User: The target is the sigma 54 modulation protein/ribosomal protein S30EA from Tolumonas, possibly just one domain of it, and the binder is a nanobody.

Target: MLIEITSKIIDVTPSIREYVVSKFEKLERMQVPMISPHVYVGKEGERYVIEAKIQIPFGKLFAEAEHEDLHAAINALEQKLERQIIRHIHRPDARRHRDVQRQNSMTAMF

Starting design: QVQLVESGGGLVQAGGSLRLSCAASGFTIGNSRMAWYRQAPGKEREWVAAISRGNGTIRYADSVKGRFTISRDNAKNTVYLQMNSLKPEDTAVYYCNVRYWDSDGRWEEYWGQGTQVTVSA

Co-folded model of the target and the binder:
Amino acid sequence: MLIEITSKIIDVTPSIREYVVSKFEKLERMQVPMISPHVYVGKEGERYVIEAKIQIPFGKLFAEAEHEDLHAAINALEQKLERQIIRHIHRPDARRHRDVQRQNSMTAMF
Amino acid sequence: QVQLVESGGGLVQAGGSLRLSCAASGFTIGNSRMAWYRQAPGKEREWVAAISRGNGTIRYADSVKGRFTISRDNAKNTVYLQMNSLKPEDTAVYYCNVRYWDSDGRWEEYWGQGTQVTVSA
Repeated sequence: MLIEITSKIIDVTPSIREYVVSKFEKLERMQVPMISPHVYVGKEGERYVIEAKIQIPFGKLFAEAEHEDLHAAINALEQKLERQIIRHIHRPDARRHRDVQRQNSMTAMF
Repeated sequence: QVQLVESGGGLVQAGGSLRLSCAASGFTIGNSRMAWYRQAPGKEREWVAAISRGNGTIRYADSVKGRFTISRDNAKNTVYLQMNSLKPEDTAVYYCNVRYWDSDGRWEEYWGQGTQVTVSA
């Protein structure tokens, strides 16, 4: 999976890139196609600030996380993206599972 | 074009207050991370405060917690730094910083020209 990672404060080592990729592959297995994922890594005082923008078929995902440890910041970012995806994963191709549930309910009435 | 214009700096006695403003043009601040940095003579620029996009997180450097308050007014496209209980150690040029994702999905960062804050003993 191709992920653009931008930082002015760290070298994005192969190890860091692999960690980010592994977290995003976990998200991808949740059946939401990710288009042009981009991650920014910055630092404010002693804390890393990490932000992601991801295009998806039904819009965009934005998340940010902050932590003194970079791996922990990446993990927190993934967890925030996961929460957003979970709302969508129960609403498959209609973006809202309610559309599928409404269709099922109407079918049961007939 | 993107511009950030800081104002509200000046000379103040220790214990006093100032309110800095950073007026933005060329983009809408509601979808950006705004921050204040400062640089004292002969020292490295240091982070002071940040406010995340939308209704996001506000953070402060330990040296200013409880004394400074960052806020934004989306209608005026302006971010503020209310500085209370000022100390001589707060003397610096204060810079506004913005980071945002542009309409093409590119990460952008801009700085203002700075405003001088001088706190006399």

How does this design sit?

Advisor: Every structure and binding outcome here is a prediction, with no measured affinity behind it. Numbering runs sequentially along each chain, not by an antibody scheme.

The nanobody lies against the target's strands. Its Arg33, Arg59 and Arg99 form salt bridges within an acidic patch made of target Glu44, Glu64 and Glu66. Its Trp101 and Trp107, in CDR3, lie against target Tyr40 and Glu51, while framework Trp47 rests on target Glu44 and Gly45.

Each step makes substitutions in the incumbent, the best nanobody so far, and is compared with it.

User: Take Arg59 to Ile, in CDR2. The arginine pairs with target Glu44 and Glu66 and lies against Arg47. What happens?

Advisor: Predicted affinity falls sharply, and the starting design remains the incumbent. The model finds no reliable placement for the variant. Isoleucine is short and uncharged, so losing the attraction to the glutamates probably outweighs any relief from repulsion by Arg47.

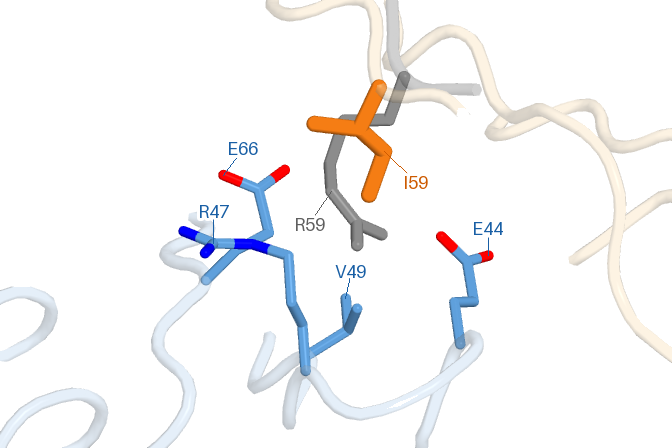
Arg59 to Ile near Glu44, Arg47 and Glu66, with the old side chain gray, the new one orange and the target blue. Throughout, dashed lines are the polar contacts of just the one model drawn; a bond that most other predictions lack is treated as absent in the text.

User: What about Arg59 to Lys with Trp101 to Ala? The tryptophan covers target His38, Tyr40, Glu51, Ala52, Lys53 and Phe62.

Advisor: Predicted binding is about unchanged, and neither is kept. Lys59 rests on target Glu66, and Ala101 touches Lys53, hydrogen-bonding through its backbone. Binder Arg99 gains a salt bridge to target Glu51, though Ser52 and Glu109 lose their polar contacts. Keeping the charge at 59 and rearranging contacts may offset the missing ring.

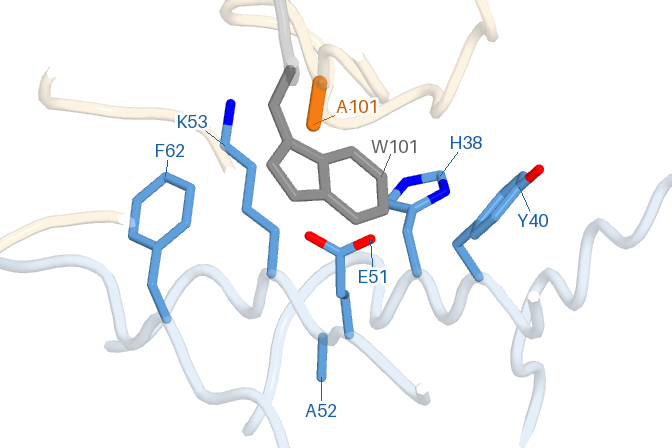
Trp101 to Ala beside target His38, Tyr40, Glu51, Lys53 and Phe62.

User: And Ala50 to Val with Ser52 to Ala, both in CDR2? Ala50 grazes target Glu44, and Ser52 hydrogen-bonds to Glu64.

Advisor: The pair is computed to be roughly neutral, so the incumbent stays. Val50 sits against Glu44, while Ala52 only brushes Glu64. Either the hydrogen bond matters little or the added packing makes up for it.

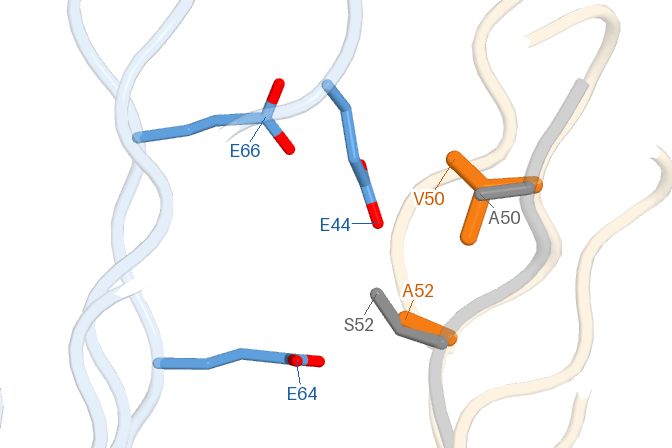
Ser52 to Ala and Ala50 to Val near target Glu44, Glu64 and Glu66.

User: Arg53, in CDR2, leans on target Phe62. What of Arg53 to Ser together with Arg59 to Val, at the Glu44 and Glu66 contact?

Advisor: This variant is predicted to bind far more weakly and is dropped. It has no dependable pose. Valine, like isoleucine, removes the charge at 59, which could be enough, so the serine's share is unknown.

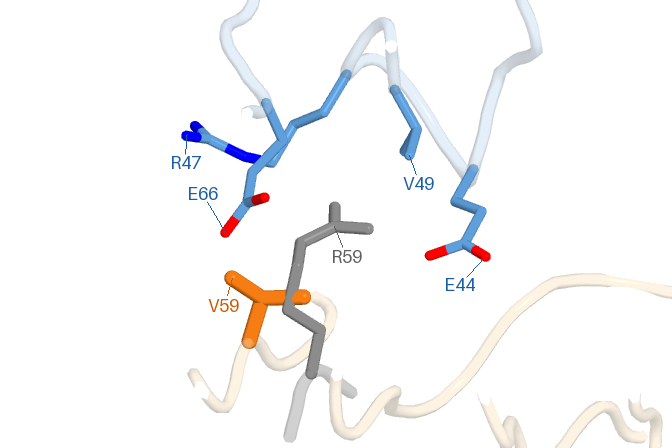
Arg59 to Val near target Glu44, Arg47, Val49 and Glu66.

User: Suppose the same glutamate-binding Arg59 goes to Asp, and Trp107, which lies on target Tyr40 and Glu51, goes to Gln.

Advisor: The combination is computed to be strongly unfavorable and is not kept. No clear binding arrangement emerges. Aspartate would face acidic neighbors, making repulsion plausible, but the glutamine's effect cannot be separated out.

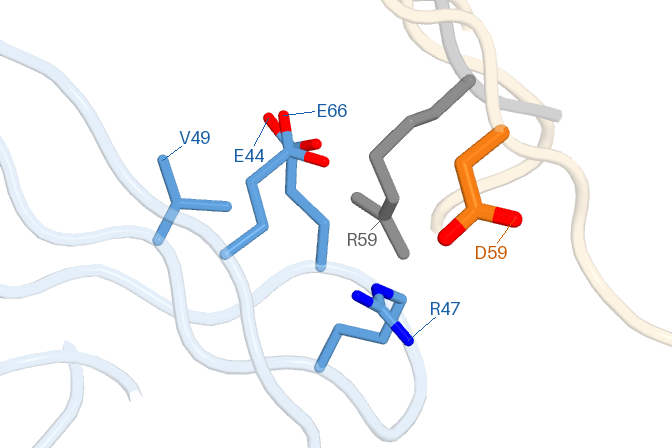
Arg59 to Asp near target Glu44, Arg47 and Glu66.

User: In CDR1, Arg33 forms salt bridges with target Glu44, Glu64 and Glu66 and touches Val49. How does Arg33 to Met fare?

Advisor: It is predicted to impair binding severely, so Arg33 stays. The model cannot place the variant with confidence. Methionine offers length and a greasy surface for Val49, but apparently that cannot replace a positive charge among the glutamates.

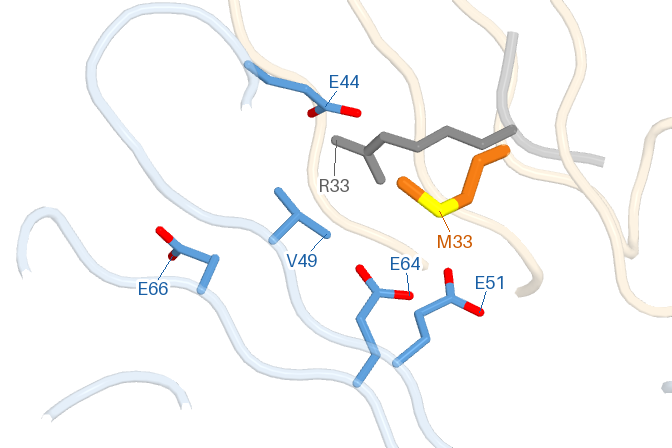
Arg33 to Met among target Glu44, Val49, Glu64 and Glu66.

User: What about Arg59 to Thr with Arg99 to Ser? Both arginines pair with target Glu44, and Arg99, in CDR3, also lies on Tyr40 and hydrogen-bonds to it.

Advisor: By the model, this design is much less likely to bind, and it is discarded. Its position on the target is uncertain. Removing both charges probably costs attraction to the acidic surface, though neither substitution is isolated here.

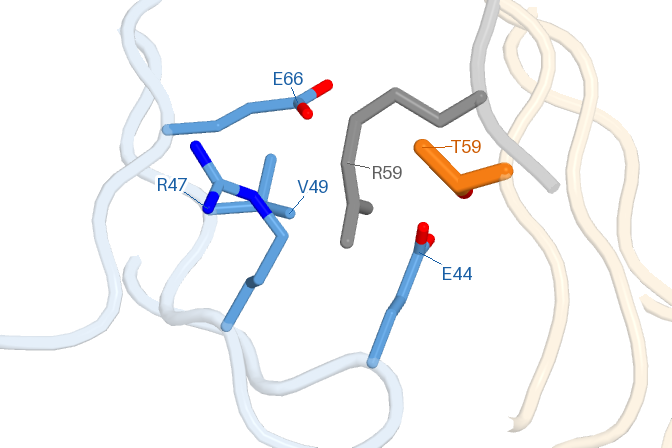
Arg59 to Thr near target Glu44, Arg47 and Glu66.

User: Consider Arg33 to Thr with Ser52 to Glu. Both original residues contact target Glu64.

Advisor: Predicted affinity falls steeply, leaving the incumbent in place. There is no trustworthy pose. The pair removes a positive charge and adds a negative one beside the acidic patch, and either could hurt.

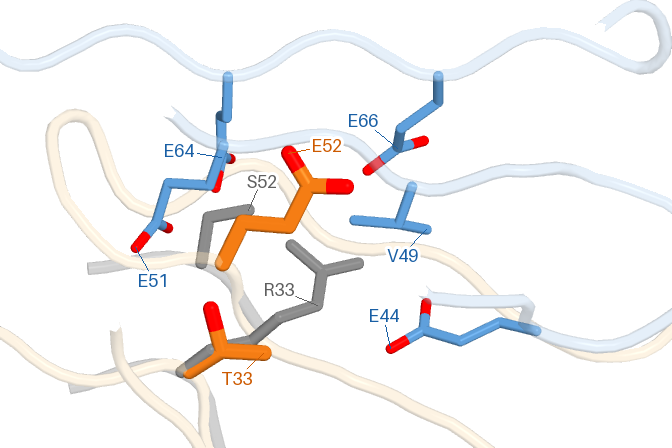
Arg33 to Thr and Ser52 to Glu, laid onto the earlier pose near target Glu44, Glu64 and Glu66.

User: In CDR3, try Arg106 to Gln with Trp107 to Ser. Arg106 has no steady contact, and Trp107 covers target Tyr40 and Glu51.

Advisor: This design is predicted to bind more tightly and becomes the incumbent. Gln106 hydrogen-bonds to target Glu4, while Ser107 just skims His38 and Tyr40. Binder Arg99 switches its salt bridge from Glu44 to Glu51, and the backbone of binder Gly105 bonds to His38. Removing the bulky ring may let the loop settle differently, but the credit belongs to the pair.

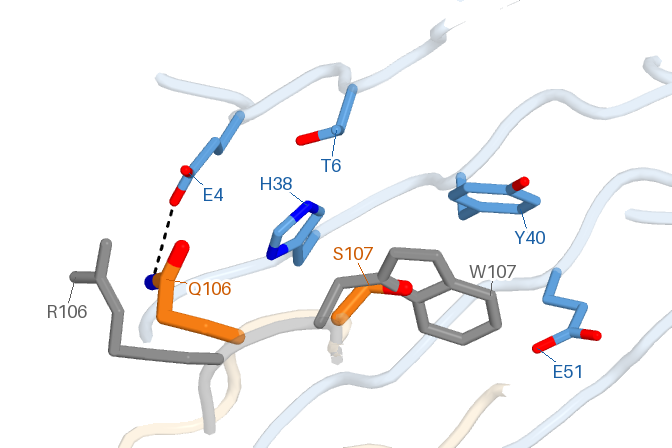
Trp107 to Ser and Arg106 to Gln near target Glu4, His38, Tyr40 and Glu51.

User: Arg99 now lies on target Tyr40 and pairs with Glu51. What does Arg99 to Lys do?

Advisor: It is computed to be highly unfavorable and is rejected. The model settles on no convincing complex. Since lysine keeps the charge, arginine's flat guanidinium group, with its greater reach and ability to lie against a ring, seems to matter.

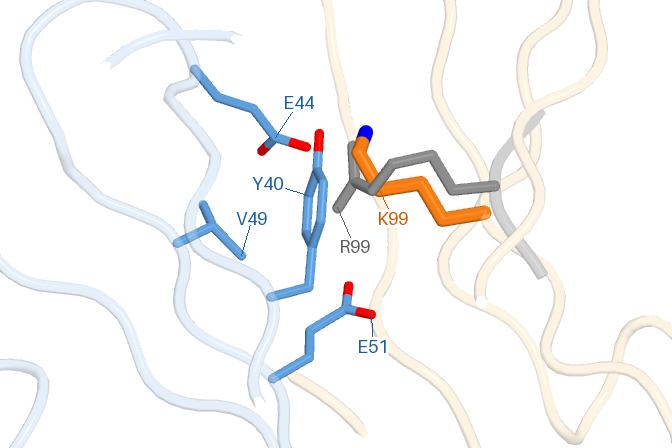
Arg99 to Lys near target Tyr40, Glu44 and Glu51.

User: And Arg53 to Lys, where the arginine rests on target Phe62?

Advisor: Predicted affinity holds about level, so the incumbent stands. Lys53 still lies on Phe62 and adds a hydrogen bond to its backbone. Elsewhere, binder Arg99 bonds to target Tyr40, while Arg59 loses its bonds to Glu44 and Trp101 leaves Ala52. The gains and losses may cancel.

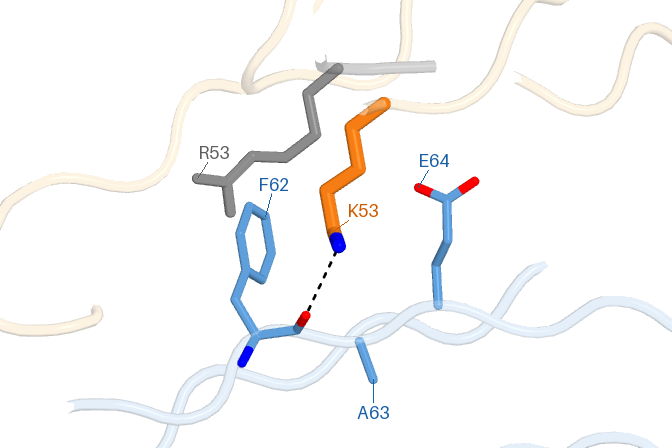
Arg53 to Lys beside target Phe62, Ala63 and Glu64.

User: What of Arg33 to Tyr, at the acidic patch, with Gly105 to Ser, whose backbone bonds to target His38?

Advisor: Together they are predicted to impair binding greatly, and neither is carried forward. No reliable pose is found. Losing the charge at 33 is a likely cause, as with methionine, leaving the serine's effect unknown.

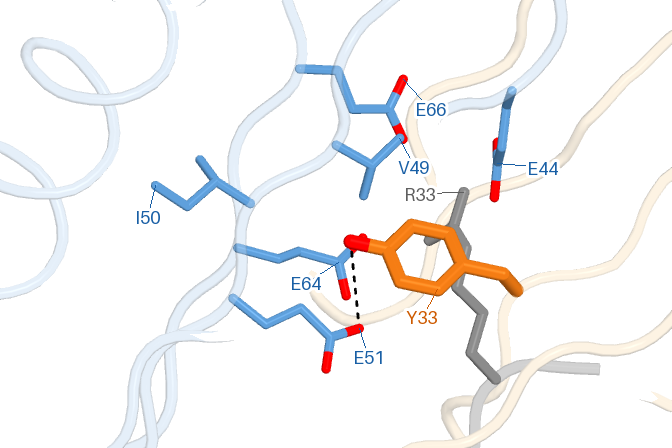
Arg33 to Tyr near target Glu44, Val49, Glu51, Glu64 and Glu66.

User: Take Gln106 to Leu with Ser107 to Asn. Gln106 bonds to target Glu4, and Ser107 lightly touches His38 and Tyr40.

Advisor: The variant is predicted to bind more weakly and is set aside. Asn107 lies on Tyr40 and bonds to Glu51, but Leu106 only grazes His38, and binder Arg59 loses its hydrogen bond to the Glu44 backbone. Giving up the Glu4 bond may cost more than asparagine adds.

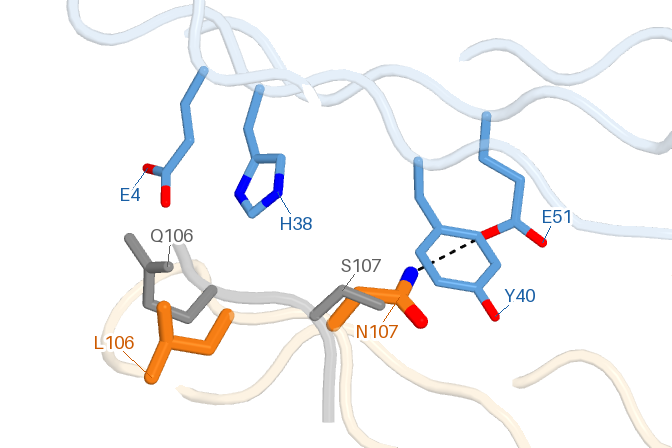
Ser107 to Asn and Gln106 to Leu near target Glu4, His38, Tyr40 and Glu51.

User: How about Arg33 to Asn, again at the salt bridges to target Glu44, Glu64 and Glu66?

Advisor: The design becomes far less likely to bind, by the model, and Arg33 is retained. Its placement is unresolved. A short, neutral amide seems no better than methionine at replacing a long, charged side chain.

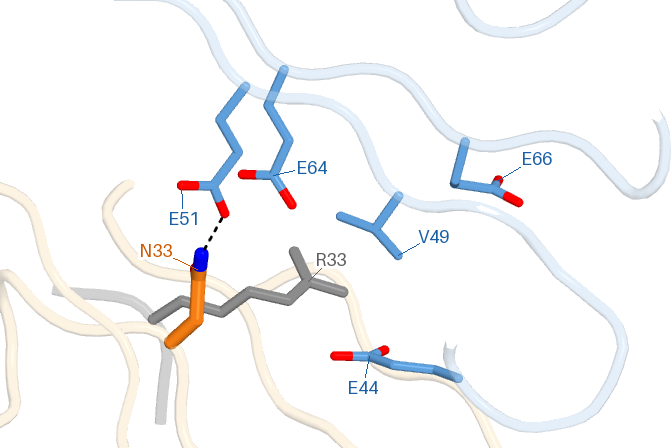
Arg33 to Asn among target Glu44, Val49, Glu64 and Glu66.

User: Gly54, in CDR2, has no steady target contact. What happens with Gly54 to Asp?

Advisor: Predicted affinity rises, giving a new incumbent. Asp54 sits near target Glu64, a like charge, so its own contacts do not explain the gain. The backbone of binder Arg53 now bonds to Glu64 and Arg99 bonds to Tyr40, while Ser52 loses its bond to Glu64 and Arg59 its bonds to Glu44. Replacing a flexible glycine may reshape the loop.

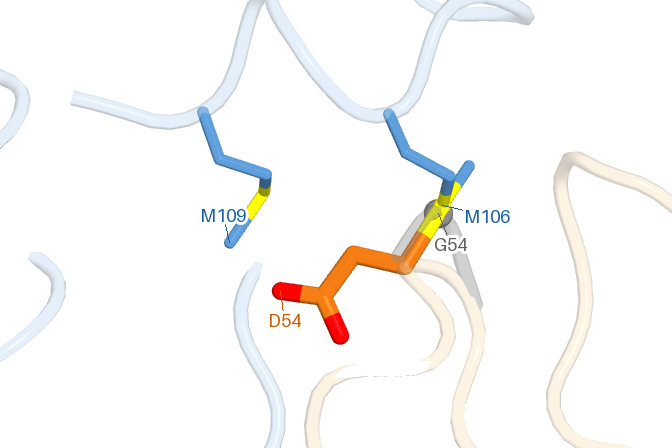
Gly54 to Asp near target Met106 and Met109, with the old binder laid onto the new pose.

User: And Asp102 to Asn, in CDR3? The aspartate's backbone bonds to target Lys53.

Advisor: This substitution is computed to be unfavorable, so Asp102 stays. Asn102 makes only slight contact with Lys53, and binder Arg99 trades its Tyr40 hydrogen bond for a Glu51 salt bridge. The negative charge may help hold the loop near the lysine.

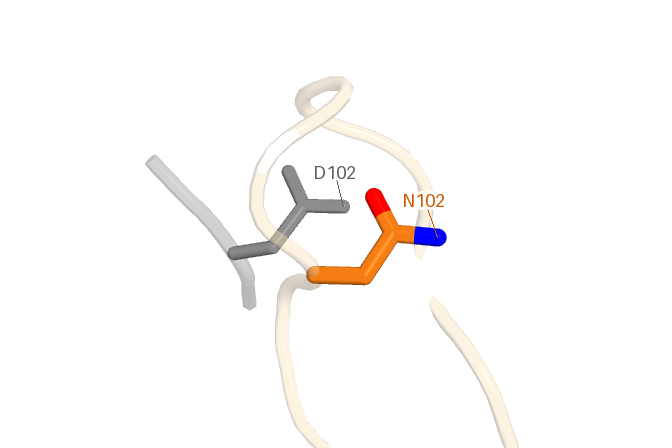
Asp102 to Asn, with no target residue close enough to be drawn.

User: Consider Arg53 to His with Asp104 to Ser. Arg53 lies on target Phe62 and bonds to Glu64 through its backbone, while Asp104 brushes Gln55.

Advisor: The pair is predicted to improve binding, and this design takes over as incumbent. His53 keeps those contacts, lies against Glu64 and adds a side-chain hydrogen bond to it. Ser104 only skims target His38 and Gln55. The histidine ring's fit is a plausible reason, though removing the charge at 104 could contribute.

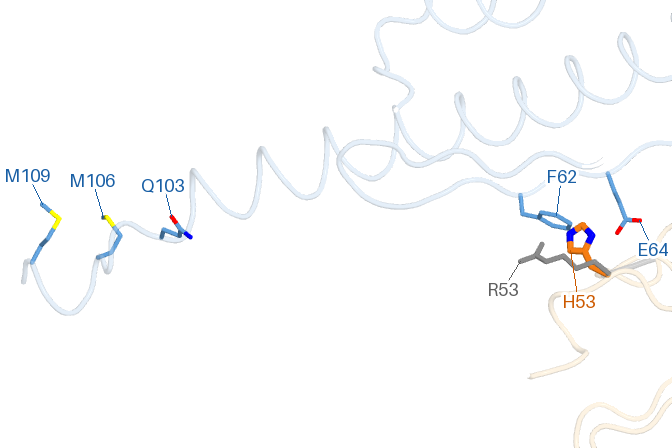
Arg53 to His near target Phe62, Glu64, Gln103, Met106 and Met109.

User: What about Arg99 to Glu? The arginine currently lies on target Tyr40 and hydrogen-bonds to it.

Advisor: Predicted affinity falls dramatically, and the substitution is dropped. The model gives no credible pose. Glutamate lacks the guanidinium group that lysine also lacked, and would probably be repelled by nearby target Glu51.

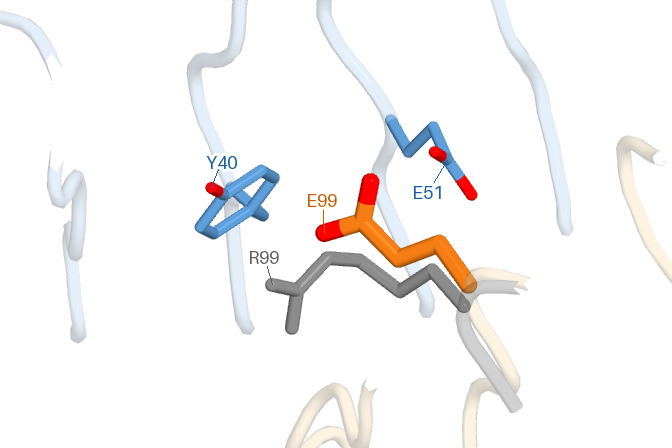
Arg99 to Glu, laid onto the earlier pose beside target Tyr40 and Glu51.

User: And His53 to Asn with Asn55 to Asp, in CDR2? His53 engages target Phe62 and Glu64, while Asn55 has no steady contact.

Advisor: This variant is predicted to bind much more weakly, so the incumbent stays. Asn53 keeps the Phe62 contact and the backbone bond, but loses the side-chain bond and packing with Glu64. Asp55 finds no steady partner, though binder Asp54 gains a salt bridge to target Lys80. The lost ring, the extra negative charge or both may be responsible.

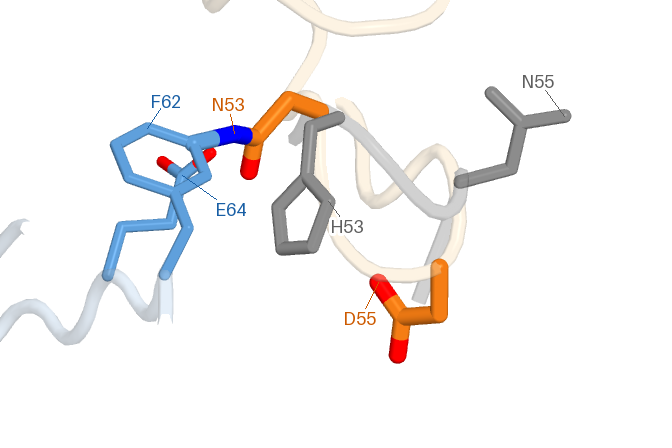
His53 to Asn and Asn55 to Asp near target Phe62 and Glu64.

User: Which design is best overall?

Advisor: The best carries Arg53 to His, Gly54 to Asp, Asp104 to Ser, Arg106 to Gln and Trp107 to Ser. It is predicted to bind far more tightly than the starting design, with a confidently modelled interface.

Final design: QVQLVESGGGLVQAGGSLRLSCAASGFTIGNSRMAWYRQAPGKEREWVAAISHDNGTIRYADSVKGRFTISRDNAKNTVYLQMNSLKPEDTAVYYCNVRYWDSSGQSEEYWGQGTQVTVSA

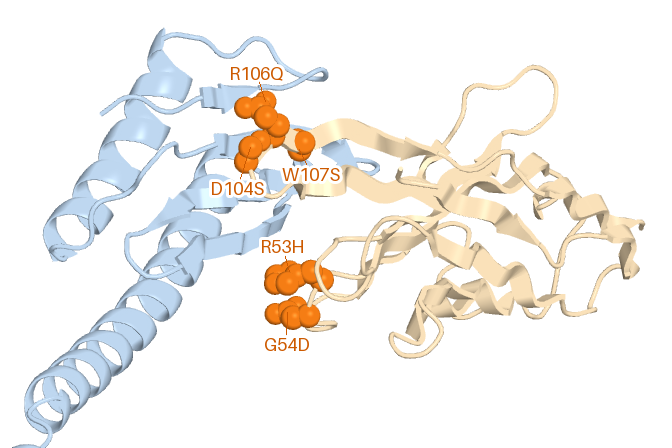
The final complex, with the target pale blue, the binder pale orange and side chains that differ from the start as orange spheres.

User: So what does this target want from a binder?

Advisor: The predictions favor long, positive side chains facing the acidic strands: binder Arg33 at target Glu44 and Glu64, and Arg59 at Glu66. Lysine at 59 is tolerated in the one pairing tried. Position 99 favors arginine specifically, against target Tyr40.

Around these, the predictions favor histidine at 53 against target Phe62 and Glu64, aspartate at 54 and 102, and polar Ser104, Gln106 and Ser107, although the residues at 53, 104, 106 and 107 arrive in paired substitutions. Binder Trp101 covers a broad area, yet its removal alongside Arg59 to Lys leaves predicted binding about the same.

They argue against neutral or acidic residues at 33, 59 and 99, against even lysine at 99, and against neutralizing Asp102.